# Reading a minibinder interface on a Rhizobium DUF6634 protein

The surface this binder covers takes in a helix near the target's N-terminus, the flanking loops, a patch of β-strand and a loop bearing a tyrosine. The target is a DUF6634 family protein from Rhizobium, possibly just one domain of it, and the binder is a 92-residue helical miniprotein.

Target sequence: MNKFQWIDNVATERLLKDIRKANRGEFDASALADAPLLEHAKIIRGYCFALSGVVTGHPRLEDDKEILTSQLFWMDEELGICRSMNRWYRLARPNIKGH

Starting binder: SKDKKIEKKIKKLLKKLKKAISNPKKIKKLSKKIKKKLIKLGKTSNDPEFFNAALMITLELLLNEKAPGDKDLIELFNTVYSIIAAKQGLGY

In silico complex, binder last:
């Protein structure tokens, strides 16, 4: 009942490194190639922004699962990539342009 | 209201923390004070805009090159994120 969902320092440190590099336009190609793909991605706003969508290649989930990502911290729709708290995601061709 | 008063106090403290970003002793003191108030507010408030703003401000402070890897700032960011996650879940 009194559960805290702990975020460890390692996850936060990895996020910070990724955001700093992304702000400079630098990306780890192998990390992006391994990033899961989101189809039909939609921005969901709660306390924070996140993406809903159908995922392929997620390290913990079967393909074609409907998911909600963790908090979204960085996104470039033109490059078709985003960074949530946990990982990078690739976005299937922007078919929601203008939304 | 009580929650709005606490929000204002946290905003003022975050402003002071931003000004003190070069001073590790002040970072430690202010971060502890802000953390206590955030935990208290998190028990009663469901103000998404405030907690999102707090999260983004703490991220901005962590990205500041004057305090690289400061663990008191990391803990502050984690506190805000844990409050948000408790209210809406972690996601994937």
């Amino acid at each position: 009942m009194n559960k805290f969902q702990w975020i460890d320092n390692v996850a936060t440190e990895r996020l910070l490194k990724d955001i700093r590099k992304a702000n400079r336009g630098e990306f780890d190609a192998s990390a992006l190639a391994d990033a899961p793909l989101l189809e039909h991605a939609k921005i969901i706003r709660g306390y924070c922004f996140a993406l809903s969508g159908v995922v392929t290649g997620h390290p913990r989930l079967e393909d074609d699962k409907e998911i909600l990502t963790s908090q979204l911290f960085w996104m470039d729709e033109e490059l078709g990539i985003c960074r949530s708290m946990n990982r990078w995601y690739r976005l299937a061709r922007p078919n929601i342009k203008g939304h | 209201s009580k929650d709005k008063k606490i929000e204002k106090k946290i905003k003022k403290l975050l402003k002071k923390l931003k000004k003190a970003i070069s001073n590790p002793k002040k970072i430690k003191k202010l971060s502890k004070k802000i953390k206590k108030k955030l935990i208290k507010l998190g028990k009663t408030s469901n103000d998404p805009e405030f907690f999102n703003a707090a999260l983004m401000i703490t991220l901005e402070l962590l990205l500041n090159e004057k305090a690289p890897g400061d663990k008191d700032l990391i803990e502050l960011f984690n506190t805000v994120y844990s409050i948000i996650a408790a209210k809406q879940g972690l996601g994937y």

All structures and binding outcomes here are computer predictions, with nothing measured in the lab. Each step makes one or two swaps in the current lead, the best binder so far, and is judged against it.

## Helix 3 and its neighbors on helix 4

The first step, N52Q, is favored by the calculation. Asn52 on binder helix 3 only grazes the target's Tyr47, Cys48 and Gln71, whereas Gln52 rests against Tyr47, Cys48 and Phe49. The extra methylene probably lets a similar polar side chain reach that loop. Although binder Tyr92 loses a backbone hydrogen bond to target Arg87, this design becomes the current lead.

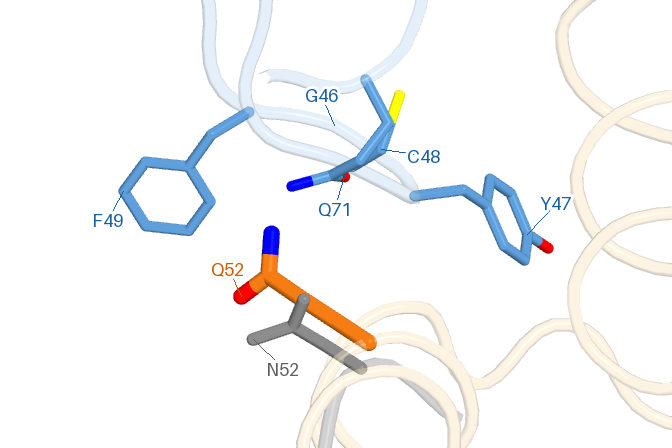
N52Q beside target Tyr47, Cys48, Phe49 and Gln71, with the old side chain gray, the new one orange and target residues blue. Throughout, dashed lines are the polar contacts of just the one model drawn; the text follows the consensus of the predictions, so the two can differ.

Next come F51V and L62Y, both on helix 3, and the calculation disfavors them. Val51 still touches target Tyr47, and Tyr62 keeps leucine's contact with Leu16 and backbone hydrogen bond to Arg20. The losses lie elsewhere: binder Leu63 leaves target Leu16 and Ile19, and binder Asn78 leaves Ile7. The bulkier tyrosine may disturb the seating, but neither swap is tested alone.

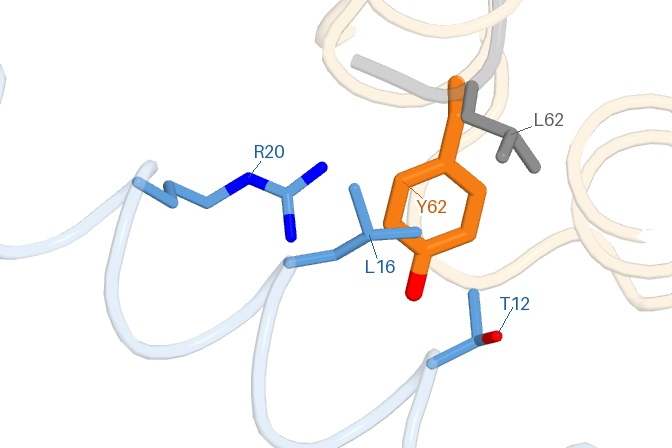
L62Y with target Thr12, Leu16 and Arg20.

E75Q with F77Y, on helix 4, is strongly disfavored. Gln75 adds a hydrogen bond to target Asn9, where glutamate has no steady contact. Tyr77 keeps Thr12 and Phe73 but loses phenylalanine's contact with Met85, and binder Met56 comes off target Phe73. A hydroxyl may be hard to accommodate in this largely nonpolar patch, though the pairing leaves the cause open.

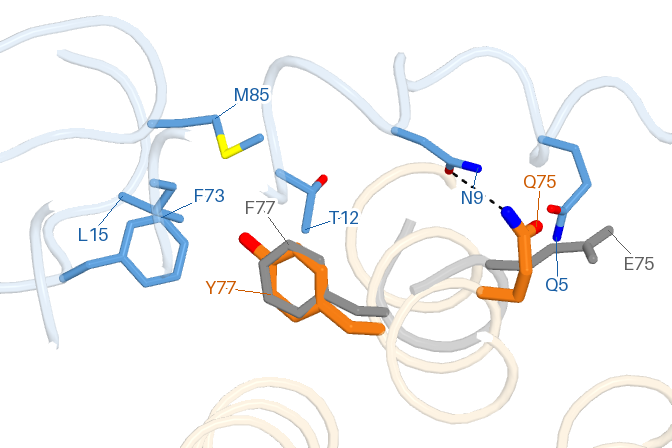
F77Y and E75Q near target Asn9, Thr12, Phe73 and Met85.

## The C-terminal end and the target's loops

The calculation comes down heavily against Q88L. Gln88, late in helix 4, lies against target Tyr47 and Cys48 and hydrogen-bonds to the Tyr47 backbone. Leucine retains only the Cys48 contact. Since this is a lone swap, the likely lesson is that the target's backbone needs a polar partner here, which a hydrocarbon cannot supply.

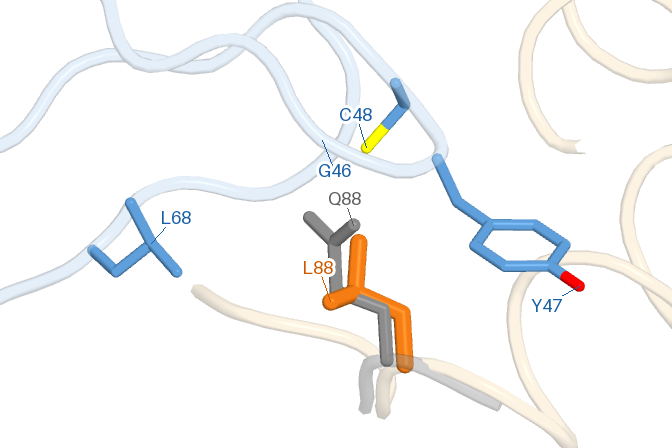
Q88L with target Gly46, Tyr47 and Cys48.

Pairing K35R with Y92L gives a design the calculation disfavors. On helix 2, lysine's faint touch on target Asn2 disappears with arginine. At the binder's tip, Leu92 keeps the contacts with Leu61 and Ile67 and the backbone bonds to Leu68 and Tyr89, and adds one to Arg87. It loses His58, however, which may take a long aromatic side chain to reach.

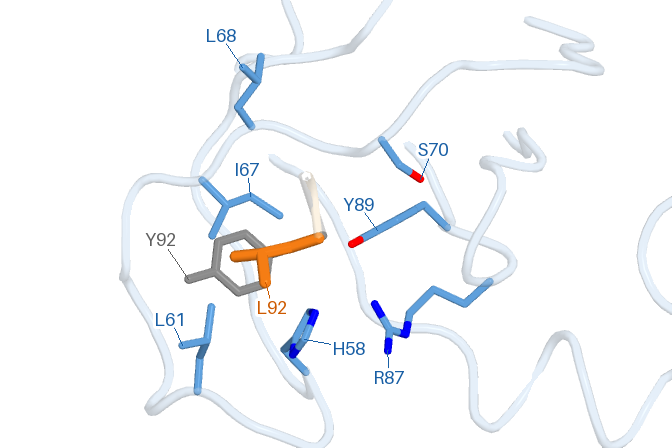
Y92L among target His58, Leu61, Ile67 and Leu68.

N78D plus I84A, both on helix 4, is also disfavored. Asn78 touches target Ile7 and hydrogen-bonds to Asn9 and Thr12, while aspartate holds only Thr12. An amide can both donate and accept hydrogen bonds, and a carboxylate only accepts, which could explain the loss. Ala84 still meets target Tyr47 with a smaller surface, so it may share the cost. Elsewhere, binder Pro48 gains target Gly46 and Leu63 loses Arg20.

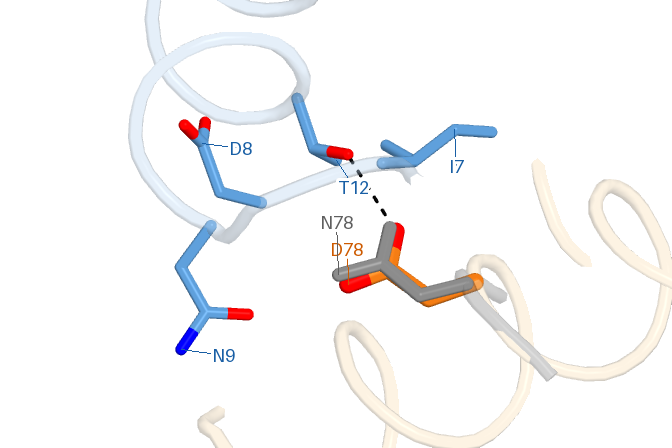
N78D with target Ile7, Asn9 and Thr12.

## Around the target's Tyr47 and Phe73

F51G together with F77L is strongly disfavored by the calculation. The model cannot place this binder reliably, so there are no new contacts to read. Two rings are gone, one from target Tyr47 and one from the Thr12, Phe73 and Met85 patch, and glycine also tends to destabilize helices. Either swap could contribute.

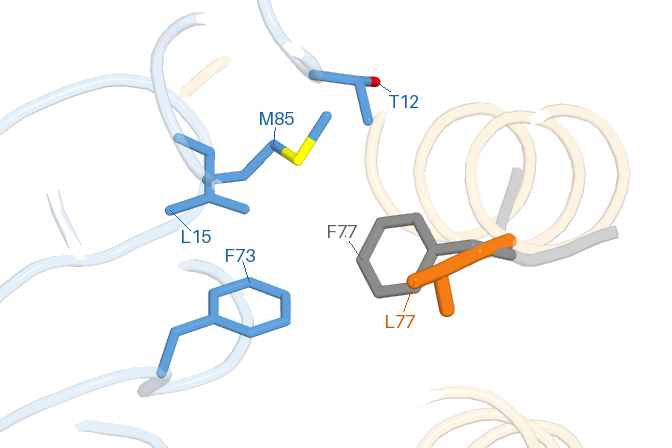
F77L with target Thr12, Leu15, Phe73 and Met85.

With N46K and L62Q, the prediction hardly moves. Loop position 46 just brushes target Tyr47 as either residue. Gln62 preserves the Leu16 contact and the bond to Arg20, which comes from the binder's backbone and needs no particular side chain. The current lead stays.

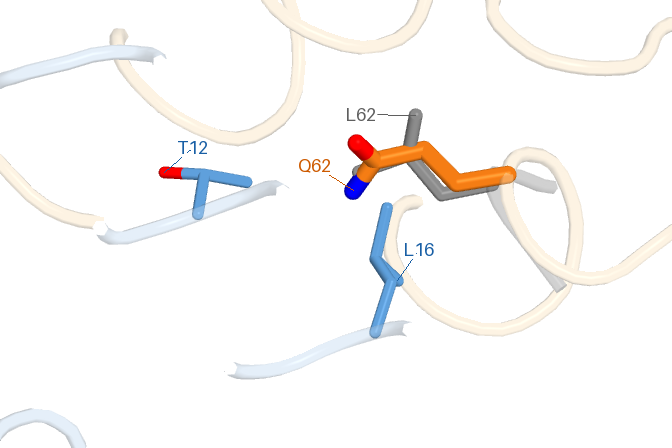
L62Q beside target Thr12 and Leu16.

The step combining S22G and L55A is heavily disfavored. Loop position 22 has no steady target contact before or after. Leu55 on helix 3 spans target Gln71 and Phe73, but alanine scarcely reaches Gln71 and loses Phe73. That gap is the likelier cause, although glycine might affect the fold. New contacts from binder Pro48 to Gly46 and Phe77 to Leu15 do not compensate.

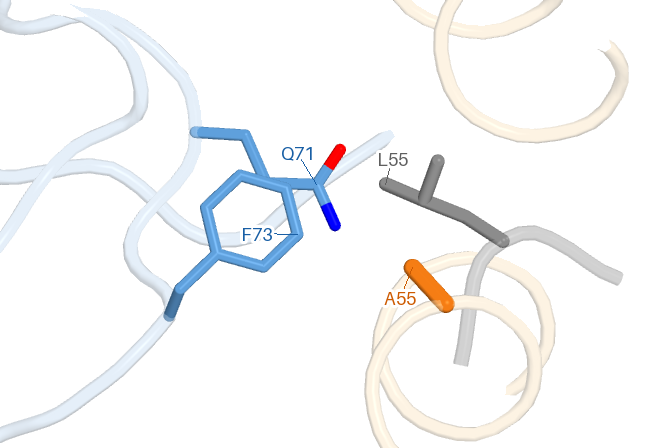
L55A facing target Gln71 and Phe73.

The calculation strongly disfavors Q52L with K87E. No dependable binding arrangement emerges. In the current lead, both Gln52 and helix 4's Lys87 lie against target Tyr47. One swap removes an amide and the other puts negative charge beside the ring, and their effects cannot be separated.

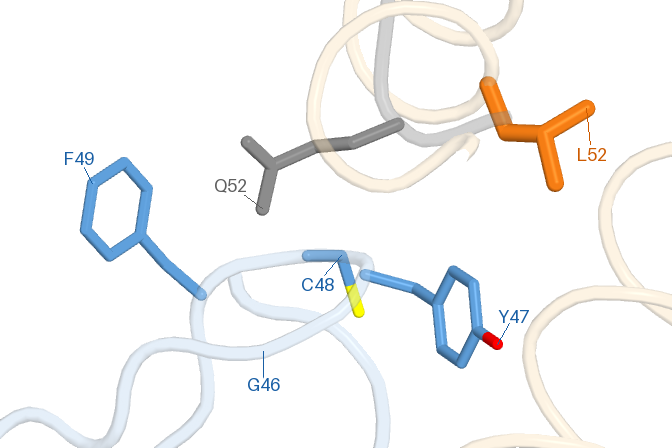
Q52L with target Tyr47, Cys48 and Phe49.

F51E leaves the predicted binding about the same. Glutamate only skims target Tyr47, which phenylalanine rests on, and binder Leu63 slips off Leu16. The ring at 51 thus looks dispensable, which points more suspicion at the partner swaps in the Val51 and Gly51 steps. The swap is not kept.

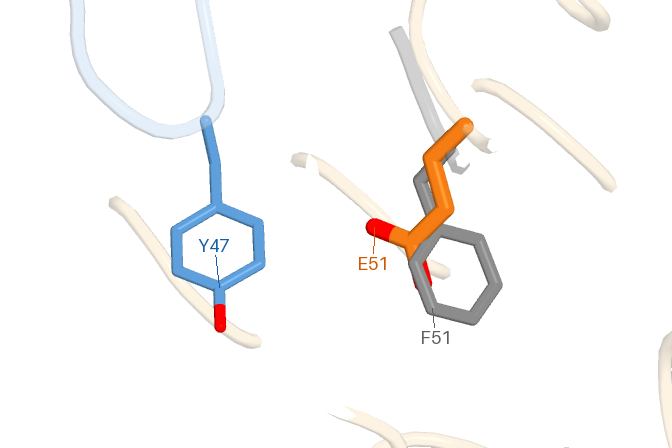
F51E next to target Tyr47.

F77W and Q88L together are strongly disfavored by the calculation. The complex is too uncertain to show what replaces Phe77's nonpolar contacts or Gln88's hydrogen bond. Tryptophan may be too large, but Q88L is already very costly alone, so this step says little about it.

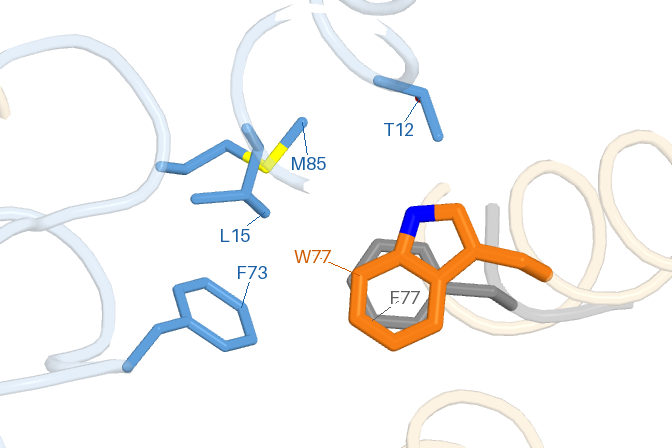
F77W with target Thr12, Leu15, Phe73 and Met85.

The calculation goes against L55F with L90I. Phe55 touches target Gln71 and Phe73 just as leucine does, but binder Met56 loses Phe73, possibly crowded out by the ring. In the binder's tail, position 90 trades glancing contacts with Ile7 and Ser70 for a firmer one with Trp6. Binder Asn46 also gains a backbone hydrogen bond to Tyr47, yet the pair is dropped.

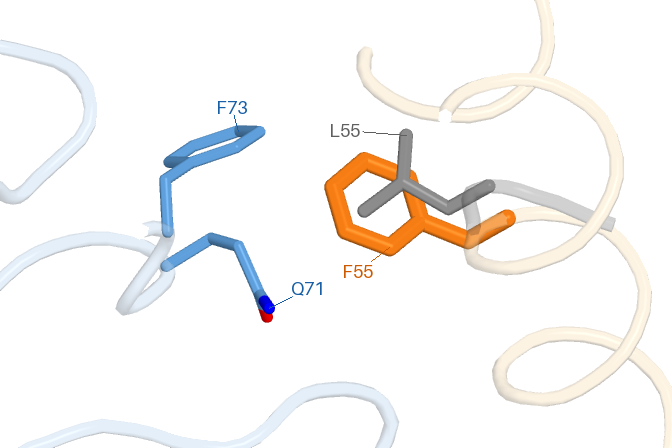
L55F against target Gln71 and Phe73.

## The rim and the strand face

On its own, K35R is neither favored nor disfavored. Only the faint contact with target Asn2 goes, and the positive charge remains. The current lead is unchanged, but the result suggests that Y92L is responsible for the decline when the two are paired.

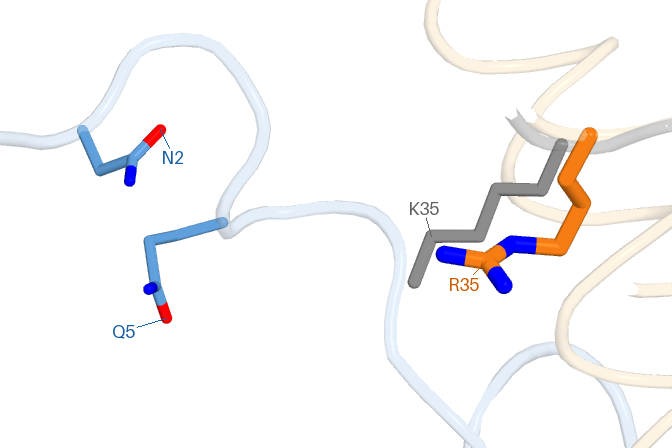
K35R near target Asn2 and Gln5.

P48A with P68E is favored by the calculation. Ala48, at the start of helix 3, keeps proline's contact with target Tyr47, and binder Asn46 gains a backbone hydrogen bond to that residue. In the loop before helix 4, Pro68 has no steady partner, but Glu68 reaches target Arg20 as binder Leu63 lets go of it. Opposite charges plausibly help, though credit belongs to the pair. Both swaps enter the current lead.

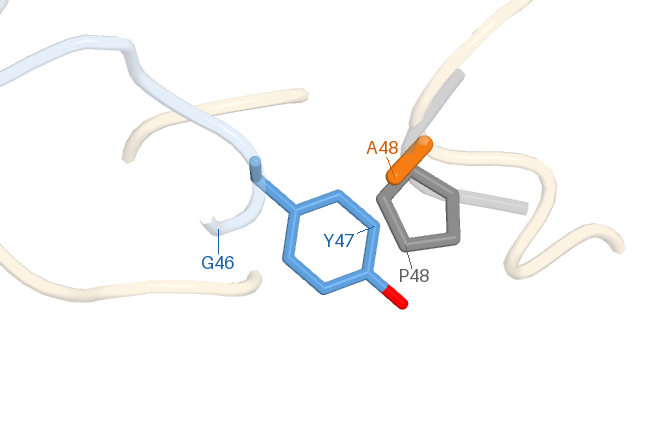
P48A beside target Gly46 and Tyr47.

I74A plus K87D is sharply disfavored. The model finds no convincing placement for the binder. Ile74 on helix 4 ordinarily nestles against target Asn9, Thr12 and Glu13, and alanine offers much less surface. An acid also replaces Lys87 beside target Tyr47 again. Either change may matter.

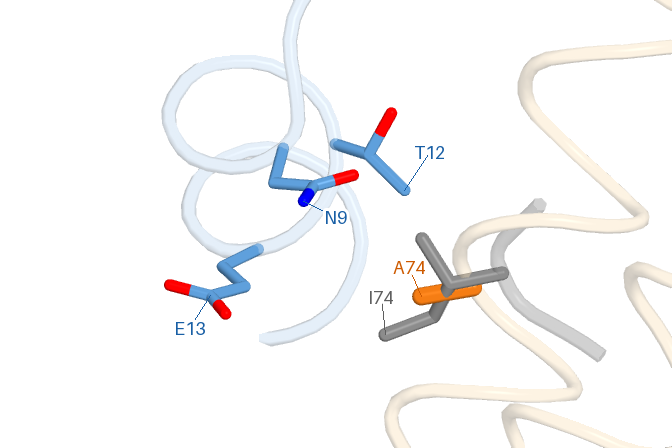
I74A with target Asn9, Thr12 and Glu13.

The calculation favors D47N with L55E. The binder's loop residue 47 goes from no steady contact to lightly touching target Tyr47. Glu55 keeps the Phe73 contact and hydrogen-bonds to Gln71, suggesting that a slim side chain with a polar tip suits this mixed site. Binder Ser82 now touches target Phe4 and bonds to its backbone, while Gln52 and Tyr81 give up interactions with Gln71 and Tyr92 leaves His58. Neither swap is isolated, and both carry forward.

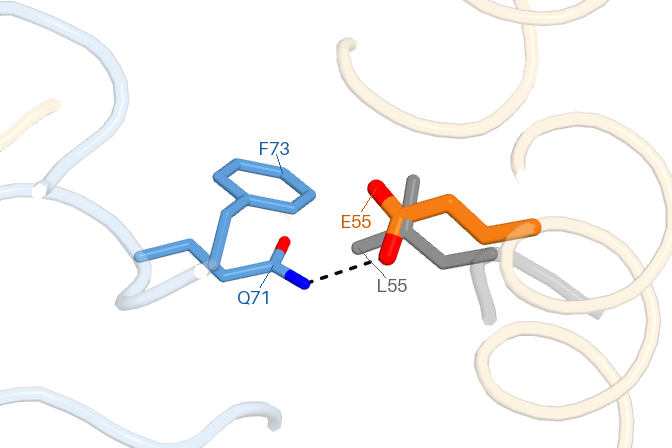
L55E with target Gln71 and Phe73.

## The target's N-terminal loop

G42A and L61M make no real difference to the calculation. Ala42 on helix 2 gains a contact with target Phe4 that glycine lacks, while position 61 on helix 3 has no steady partner either way. An added contact does not guarantee better predicted binding, and the current lead stands.

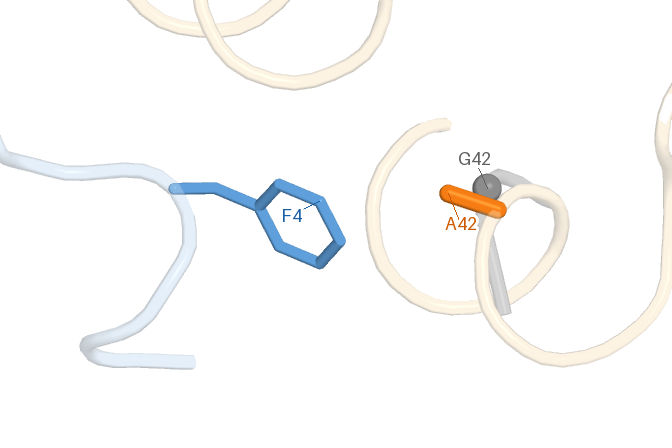
G42A beside target Phe4.

K43A with F50L is favored by the calculation. Loop residue Ala43 just grazes target Phe4, where lysine has no steady contact, and position 50 on helix 3 stays clear of the target. Elsewhere, binder Thr79 hydrogen-bonds to Asn2, Ser82 meets Trp6 and Tyr92 regains His58. The swapped residues' own contacts do not explain the gain, so it may come from a shift in seating. Both are kept.

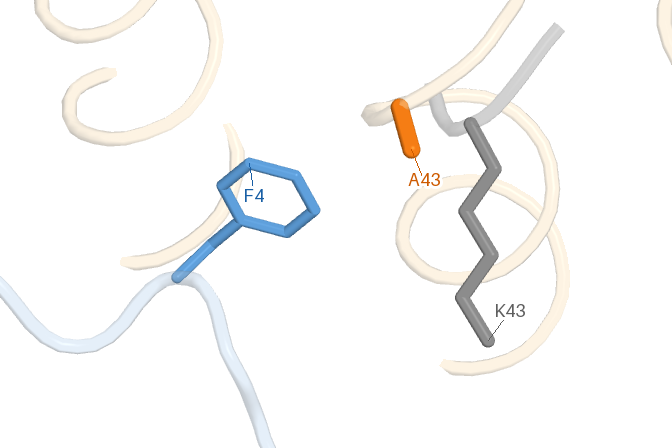
K43A near target Phe4.

## What this target wants

The best design overall carries K43A, D47N, P48A, F50L, N52Q, L55E and P68E. The calculation favors it by a wide margin over the start and models its interface with confidence.

Final binder: SKDKKIEKKIKKLLKKLKKAISNPKKIKKLSKKIKKKLIKLGATSNNAELFQAAEMITLELLLNEKAEGDKDLIELFNTVYSIIAAKQGLGY

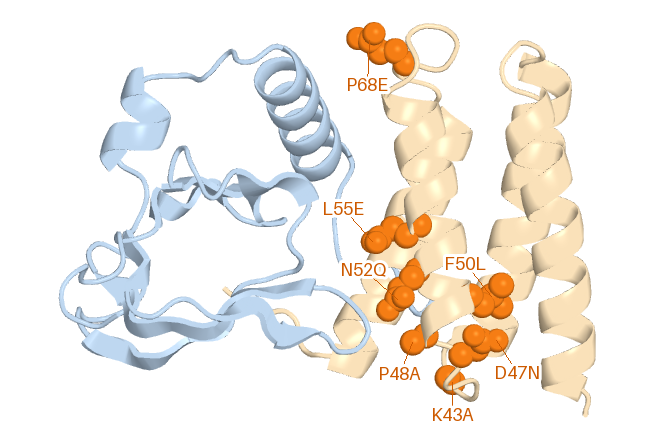
The whole final complex, with the target pale blue, the binder pale orange and side chains that differ from the start as orange spheres.

The predictions favor a nonpolar center edged with well-placed polar groups. On binder helix 4, Ile74 and Phe77 lie along the target's helix, Phe77 and Tyr81 cover Phe73, and Asn78 offers its amide to Asn9 and Thr12. Residues from Ser82 to Ala86 meet the target's Phe4 and Trp6.

At the target's Tyr47 loop, the clearest preferences are for glutamine at binder positions 52 and 88, each supported by a single swap. Tyr92 appears to suit the His58, Leu61 and Ile67 patch. Glu55 facing target Gln71 and Glu68 forming a salt bridge with Arg20 each come from a favored pair. Binder positions 35, 46, 51 and 62 accept at least some polar substitutions.

The predictions argue most directly against leucine at 88. On the weaker evidence of paired swaps, they also discourage replacing Phe77, shrinking 55 or 74 to alanine, placing aromatics at 55 or 62, and putting acids at 78 or 87.